# A minibinder against a bacterial UspA domain

The binder covers the edge of a β-sheet on a bacterial UspA domain-containing protein, together with the helices and loops on either side.

Target: MRKVLLPVDGSKHSFAAARYLIDFVQMHGPLDVHVVNIEPEPHKGQAYGLEPEAIEAQLAARAKMAMNSVRHALEAAGIAHHVHVRLGDTARSIVALASELGCDSIVMGTRGLGGIAGLALGSVTRKVLQMTSVPVICVQADNP

Starting binder, 64 residues: MKIRKRYFVEFIDPSGRIVYLSYPADNPDAEDFVRWLAARHARPGDVREFEAALDEDGRIVERR

Predicted complex (target, then binder):
Amino acid sequence: MRKVLLPVDGSKHSFAAARYLIDFVQMHGPLDVHVVNIEPEPHKGQAYGLEPEAIEAQLAARAKMAMNSVRHALEAAGIAHHVHVRLGDTARSIVALASELGCDSIVMGTRGLGGIAGLALGSVTRKVLQMTSVPVICVQADNP
Amino acid sequence: MKIRKRYFVEFIDPSGRIVYLSYPADNPDAEDFVRWLAARHARPGDVREFEAALDEDGRIVERR
């Protein structure tokens, strides 16, 4: 693992994935860390009558809020990272960006608690697993 | 229906987190990385391996 993509959505699940990655870096040395937030494309009604700059500012604010705690934790641990914001389908955008950047792995949180055999994957995680050729590290948040 | 097979390695890391390492059955280079990671991070005796078939929505339709 040398170049890793870390998708973040502001949830405790994405934060658990970030904690795992921080511990990995502290244990095994620096990686090329790429943080990404995927925002939905503006709905027609949301974008109606807005200037392009206002739409961009709204997206930037949502992305900043989604990444805030993860970026703070990375910075507090002294871990350099790159930040990416993308619009579109979450799973497709994750897989596309990992390929675009040449990431060799993806670190994600599982969504929700295990109801069957302790493995519970959210819809985004499941779709990423279906689409990507690289290893995916799925980290379960506390509170099973 | 498009089925994809992936391997999983389940373990508990030093902090007590449950971790699943997943890689596609057709990527042998990923196996070396996954085994390296599990050997260094898993608690002794806490490693479980399985394979699962995923449908087009990524739902597990078979686990072995």

The binder's second strand pairs with target residues Val136 to Gln140. Its helix lies by target Phe24 and His28, and its first strand reaches target Leu129. All structures and outcomes here come from prediction, not from measurement. Each mutant is built on and compared with the incumbent, the best design so far, and mutations always refer to the binder.

## 1. Ser15Arg and Ile18Thr

Ser15Arg with Ile18Thr is favored by the calculation and becomes the incumbent. In a binder loop, serine only grazes target Asp23, whereas the long, positive arginine forms a salt bridge with it. Strand position 18 keeps its backbone pairing and contact with target Gln140. The salt bridge is the likelier cause, though neither mutation is tested alone.

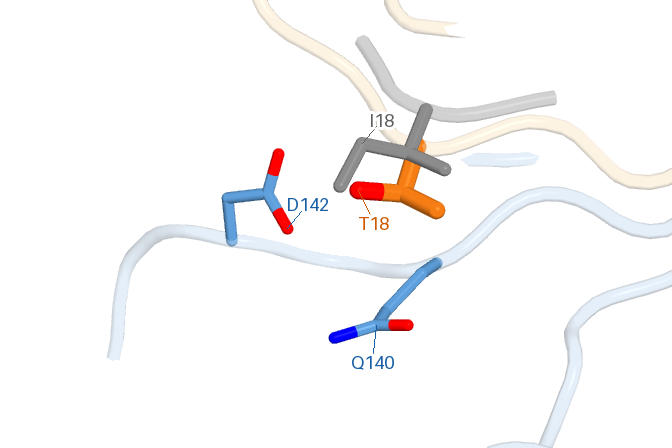
Ile18Thr near target Gln140 and Asp142, with the old side chain gray, the new one orange and target residues blue. The close-ups each come from a single predicted structure, whose polar contacts are dashed; the discussion ignores those that don't recur across predictions.

## 2. Phe11Tyr and Ala30Gly

With Phe11Tyr and Ala30Gly, computed binding goes down. The new hydroxyl on the first strand hydrogen-bonds to target Tyr20, but binder His41 loses its own bond to that residue. Glycine gives up most of the contact with target Pro135 and may loosen the binder's helix. Either mutation could be responsible.

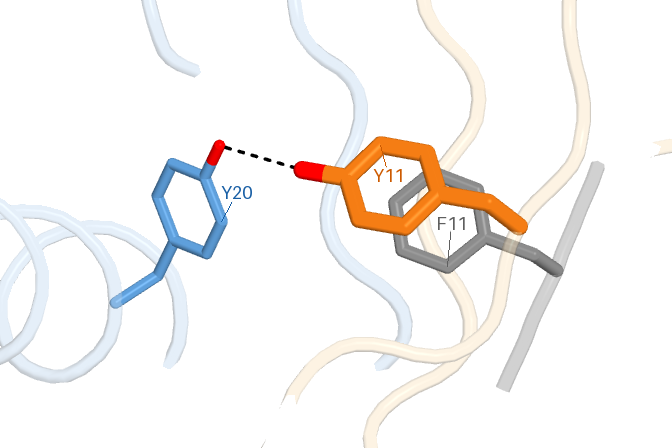
Phe11Tyr beside target Tyr20.

## 3. Ala30Ile

Ala30Ile is strongly disfavored by the calculation. Isoleucine still rests against target Pro135, but nearby binder Asn27 loses its hydrogen bond to the backbone of target Ser133. The branched side chain probably needs more room than this spot offers.

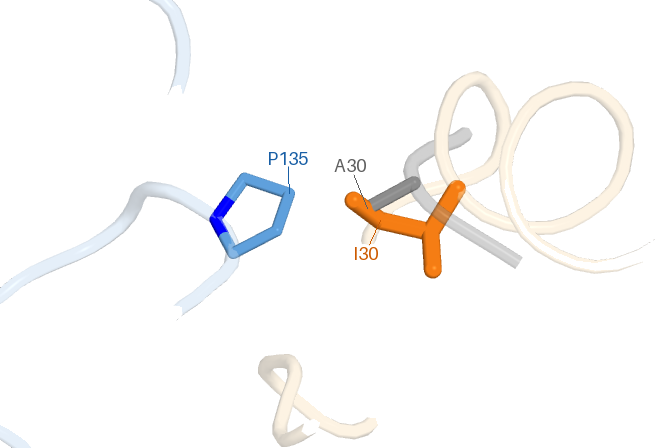
Ala30Ile beside target Pro135.

## 4. His41Trp

His41Trp sends computed binding sharply down. From the binder's helix, histidine hydrogen-bonds to target Tyr20 and His28. Tryptophan spreads across target Tyr20, Asp23, Phe24, Met27 and His28 but makes neither bond, suggesting that broader contact cannot make up for a bulky ring with a poor polar fit.

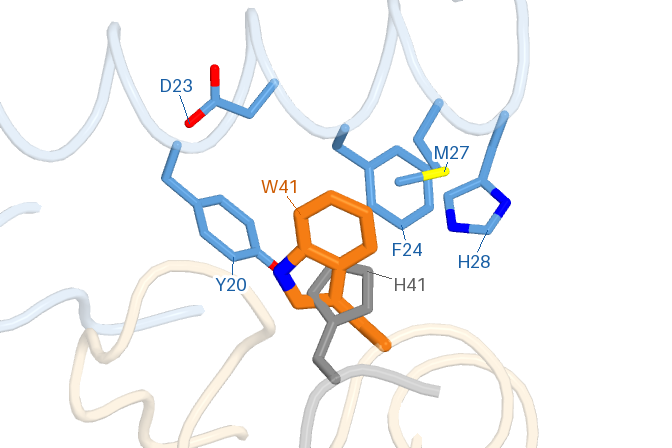
His41Trp among target Tyr20, Asp23, Phe24, Met27 and His28.

## 5. Ser22Pro and Ile60Arg

The calculation strongly disfavors Ser22Pro with Ile60Arg. Proline, which has no amide hydrogen, loses the strand's backbone bond to target Val136 and presses against target Leu129 and Cys138. Arginine replaces a hydrophobic loop contact with target Leu119 by a glancing one. The binder shifts, and either change could contribute.

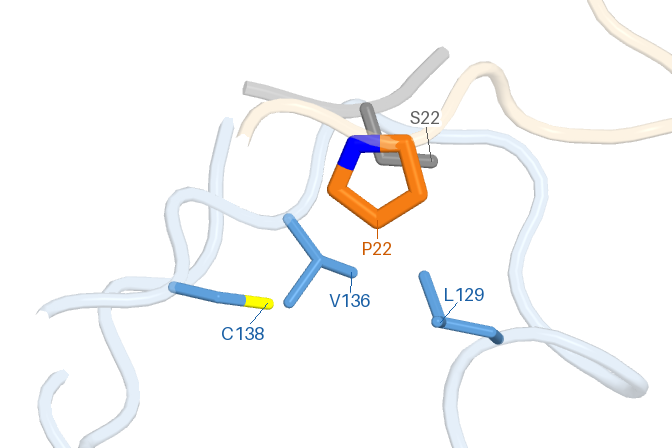
Ser22Pro near target Leu129, Val136 and Cys138.

## 6. Gly16Asp and Thr18Ile

Gly16Asp with Thr18Ile leaves computed binding about level, so the incumbent stays. Position 16 loses its faint contact with target Asp142, and isoleucine meets target Gln140 as threonine does. Since restoring isoleucine has no evident cost here, Arg15 looks more likely to explain the first mutant's gain.

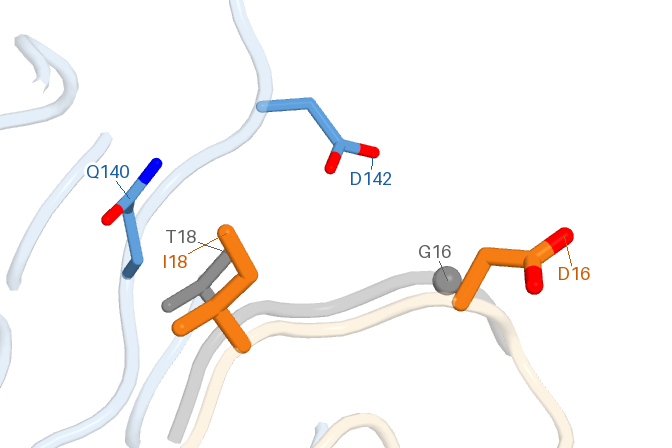
Thr18Ile and Gly16Asp near target Gln140 and Asp142.

## 7. Phe8Leu

Computed binding drops steeply with Phe8Leu. Phenylalanine on the first strand lies against target Leu129, while leucine loses that contact and only brushes target Leu119. Hydrophobicity alone seems insufficient without the ring's reach and flat face.

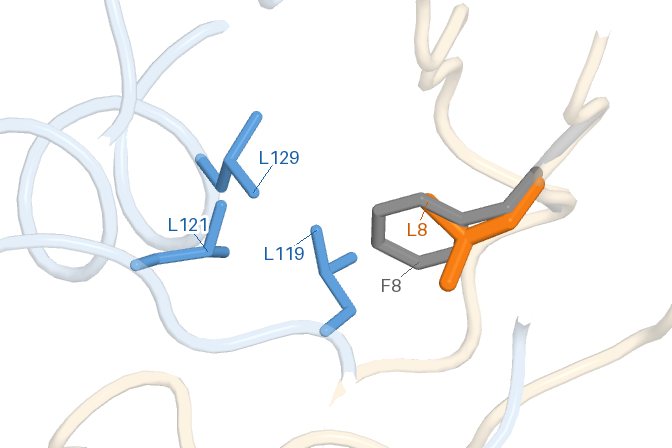
Phe8Leu near target Leu119, Leu121 and Leu129.

## 8. Tyr20Glu

The calculation is indifferent to Tyr20Glu. On the pairing strand, the binder's tyrosine touches target Thr110. Glutamate instead contacts target Leu119 and hydrogen-bonds to its backbone, while the backbone pairing with target Cys138 persists.

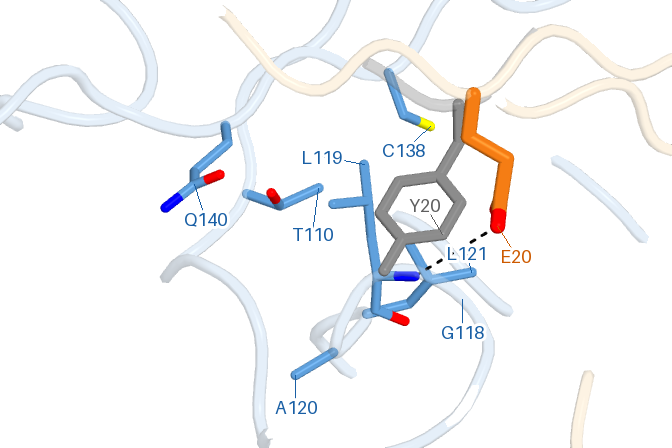
Tyr20Glu near target Thr110, Leu119, Cys138 and Gln140.

## 9. Tyr20Val

Tyr20Val also leaves computed binding essentially unchanged. Valine finds target Leu113 and keeps the pairing with target Cys138. Aromatic, acidic and small branched residues fare alike, so this position probably contributes mainly through its backbone.

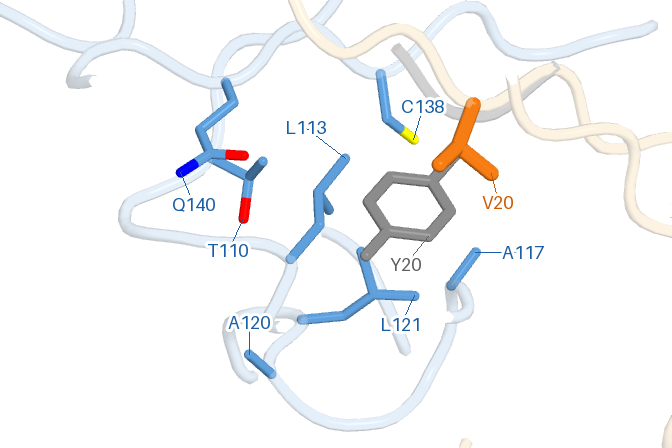
Val replacing binder Tyr20, near target Thr110, Leu113 and Cys138.

## 10. Val19Thr

Val19Thr is disfavored by the calculation. Both side chains touch target Tyr20 from the pairing strand, so that contact does not explain the loss. Threonine swaps a methyl for a hydroxyl, which may be costly to bury in nonpolar surroundings.

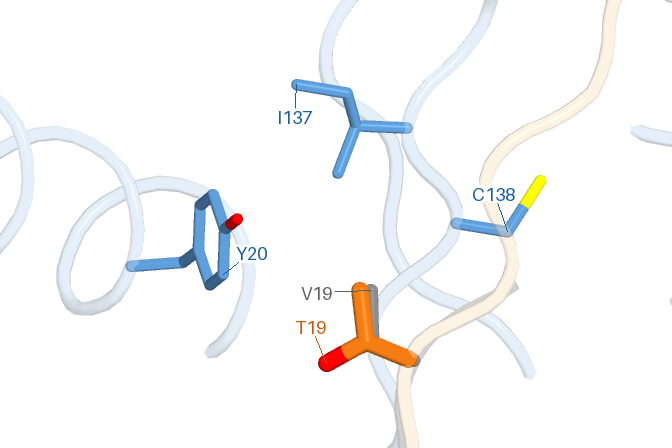
Val19Thr near target Tyr20, Ile137 and Cys138.

## 11. Asn27Gln

Asn27Gln brings computed binding down. Asparagine, in the loop before the binder's helix, hydrogen-bonds to the backbone of target Ser133. Glutamine touches that residue without bonding, probably because its extra methylene puts the amide out of position.

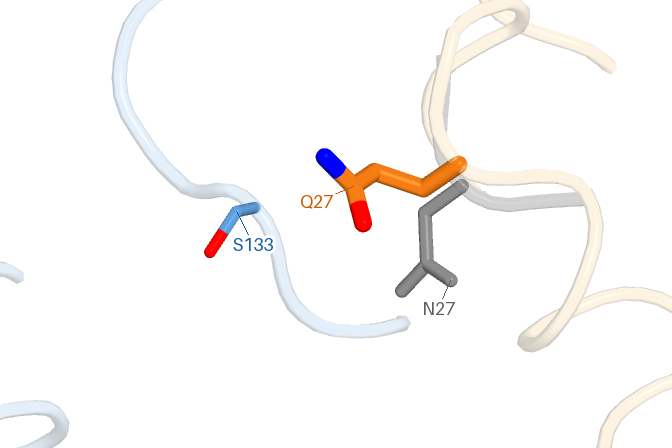
Asn27Gln beside target Ser133.

## 12. Val19Leu and Ser22Phe

Together, Val19Leu and Ser22Phe are heavily disfavored by the calculation. Leucine adds target Val139 to its contact with target Tyr20. Phenylalanine keeps the backbone bond to target Val136 but pushes against target Leu129 and Cys138, as proline does. The binder again shifts, which suggests crowding at position 22, although both mutants there carry a second change.

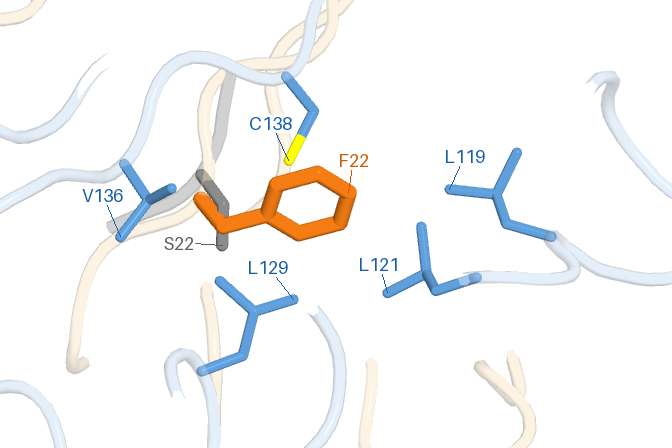
Ser22Phe near target Leu129, Val136 and Cys138.

## 13. Leu21Ala

With Leu21Ala, computed binding goes up, and this mutant becomes the incumbent. Leucine on the pairing strand lies against target Ile137, whereas alanine makes only light contact with it and target Val136. Binder Phe33 now reaches target Phe24, so the smaller side chain may let the helix settle against the target.

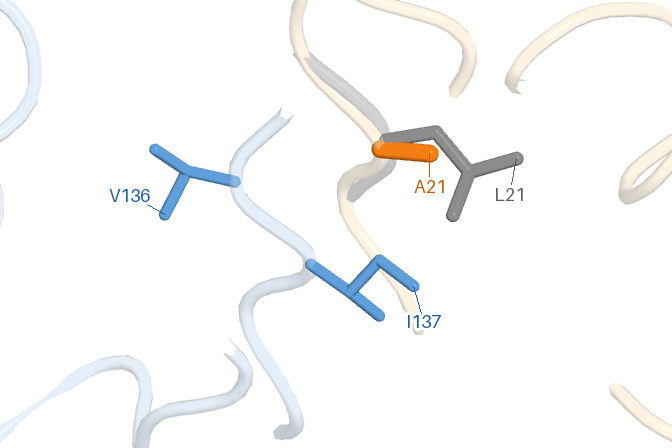
Leu21Ala near target Val136 and Ile137.

## 14. Glu51Leu

Glu51Leu is disfavored by the calculation. Neither residue makes lasting contact with the target from the third strand, so direct contacts offer no explanation. An effect on the binder's own fold is possible.

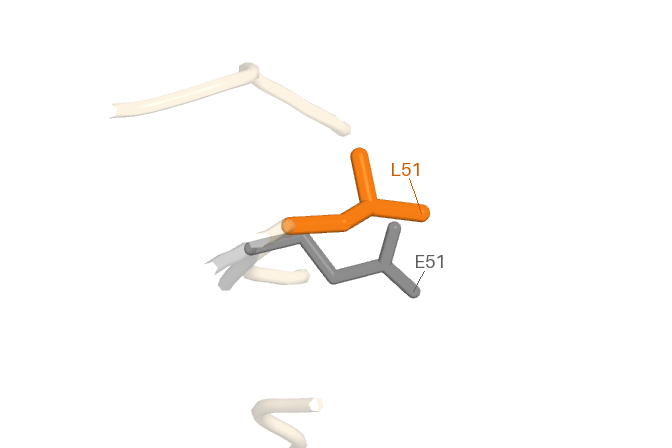
Glu51Leu, with no target residue close enough to draw.

## 15. Tyr7Ile and Phe50Tyr

Computed binding falls with Tyr7Ile and Phe50Tyr. Neither strand position holds a steady target contact before or after. Elsewhere, binder Phe33 loses target Phe24, hinting at an indirect effect, but the cause is unclear.

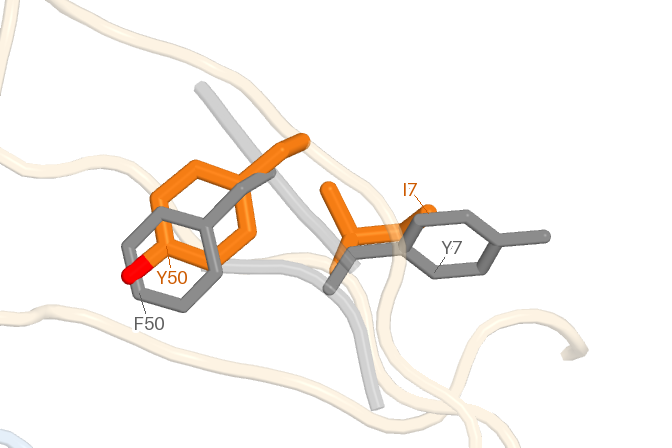
Tyr7Ile and Phe50Tyr, with no target residue close enough to draw.

## 16. His41Gln and Phe50Tyr

His41Gln with Phe50Tyr makes little difference to computed binding. Glutamine keeps the hydrogen bond to target Tyr20 but gives up histidine's bond to target His28 and its contacts with target Phe24 and Met27. Position 50 remains out of contact, and its apparent tolerance points to Tyr7Ile as the likelier problem in the previous mutant.

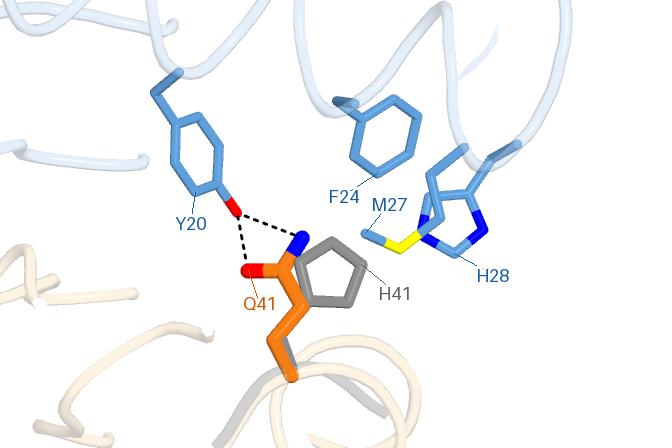
His41Gln near target Tyr20, Phe24, Met27 and His28.

## 17. His41Gln

On its own, His41Gln is neutral in the calculation, so it does not seem to be masking an effect of Phe50Tyr. Glutamine again bonds to target Tyr20. Set beside the tryptophan result, this suggests that a modest polar side chain is enough and the bond to target His28 is dispensable.

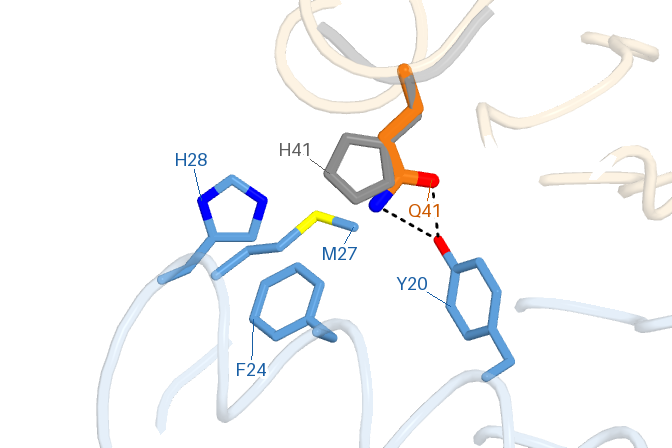
The single His41Gln mutation near target Tyr20, Phe24, Met27 and His28.

## 18. Arg40Gln and His41Gln

Computed binding holds roughly steady with Arg40Gln and His41Gln. In the helix, arginine only skims target His28, and its replacement has no stable target contact. Gln41 still bonds to target Tyr20, so the charge at position 40 appears to add little.

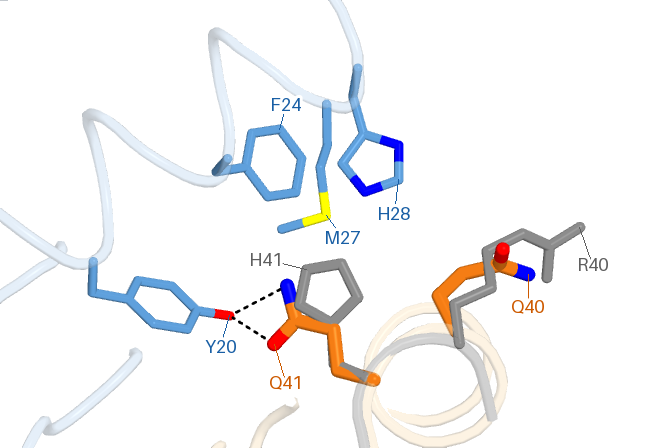
His41Gln and Arg40Gln near target Tyr20, Phe24, Met27 and His28.

## 19. Asp55Gln

Asp55Gln takes computed binding far down. This loop residue merely trades a faint contact with target Gln130 for one with target Arg126, yet binder Lys2 and Arg4 both lose hydrogen bonds to target Gln130. Aspartate may help hold this end of the binder in shape, which its own target contacts would not reveal.

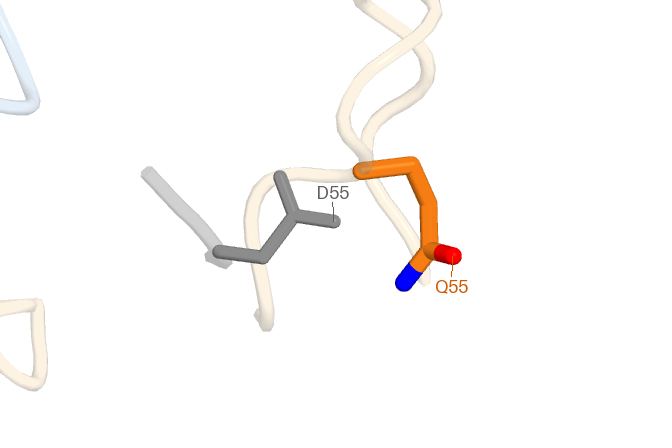
Asp55Gln, with the old binder laid onto the new pose and no target residue close enough to draw.

## The resulting design

The best design is mutant 13, carrying Ser15Arg, Ile18Thr and Leu21Ala. Its computed binding is far above that of the starting binder, and its interface is predicted with confidence.

Final binder: MKIRKRYFVEFIDPRGRTVYASYPADNPDAEDFVRWLAARHARPGDVREFEAALDEDGRIVERR

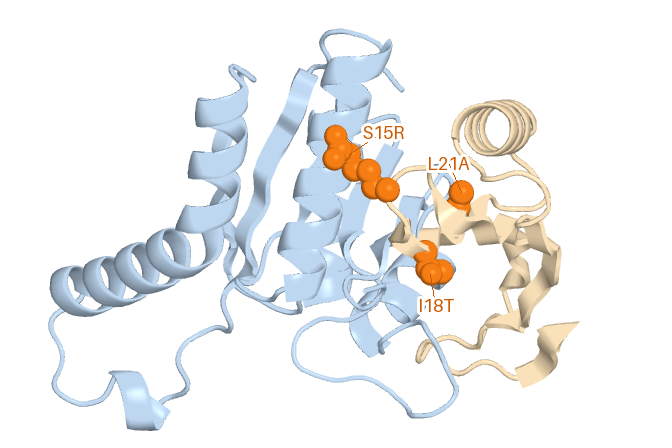
The final complex, target pale blue and binder pale orange, with side chains that differ from the start as orange spheres.

## What this target wants

The predictions favor a binder strand whose positions 18, 20 and 22 pair with the backbone of target Gln140, Cys138 and Val136. The side chains at 18 and 20 have latitude. The preferred neighbors are valine at 19, alanine at 21 and, less certainly, a small residue such as serine at 22.

On one flank, the predictions favor arginine at binder position 15 near target Asp23, and histidine or glutamine at 41 near target Tyr20. Binder Phe33, Trp36 and Leu37 cover target Phe24, though none is varied here. On the other flank, phenylalanine at 8 suits target Leu129, asparagine at 27 suits the backbone of target Ser133, and alanine at 30 suits target Pro135. Binder Arg4 and Arg6, also untested, hydrogen-bond to the target backbone from Leu129 to Val134.

The calculation argues against bulk at binder positions 30 and 41, against a polar residue at 19, and probably against proline or a large ring at 22. It also favors keeping binder Asp55, Glu51 and probably Tyr7, since a residue can matter to computed binding with little or no target contact.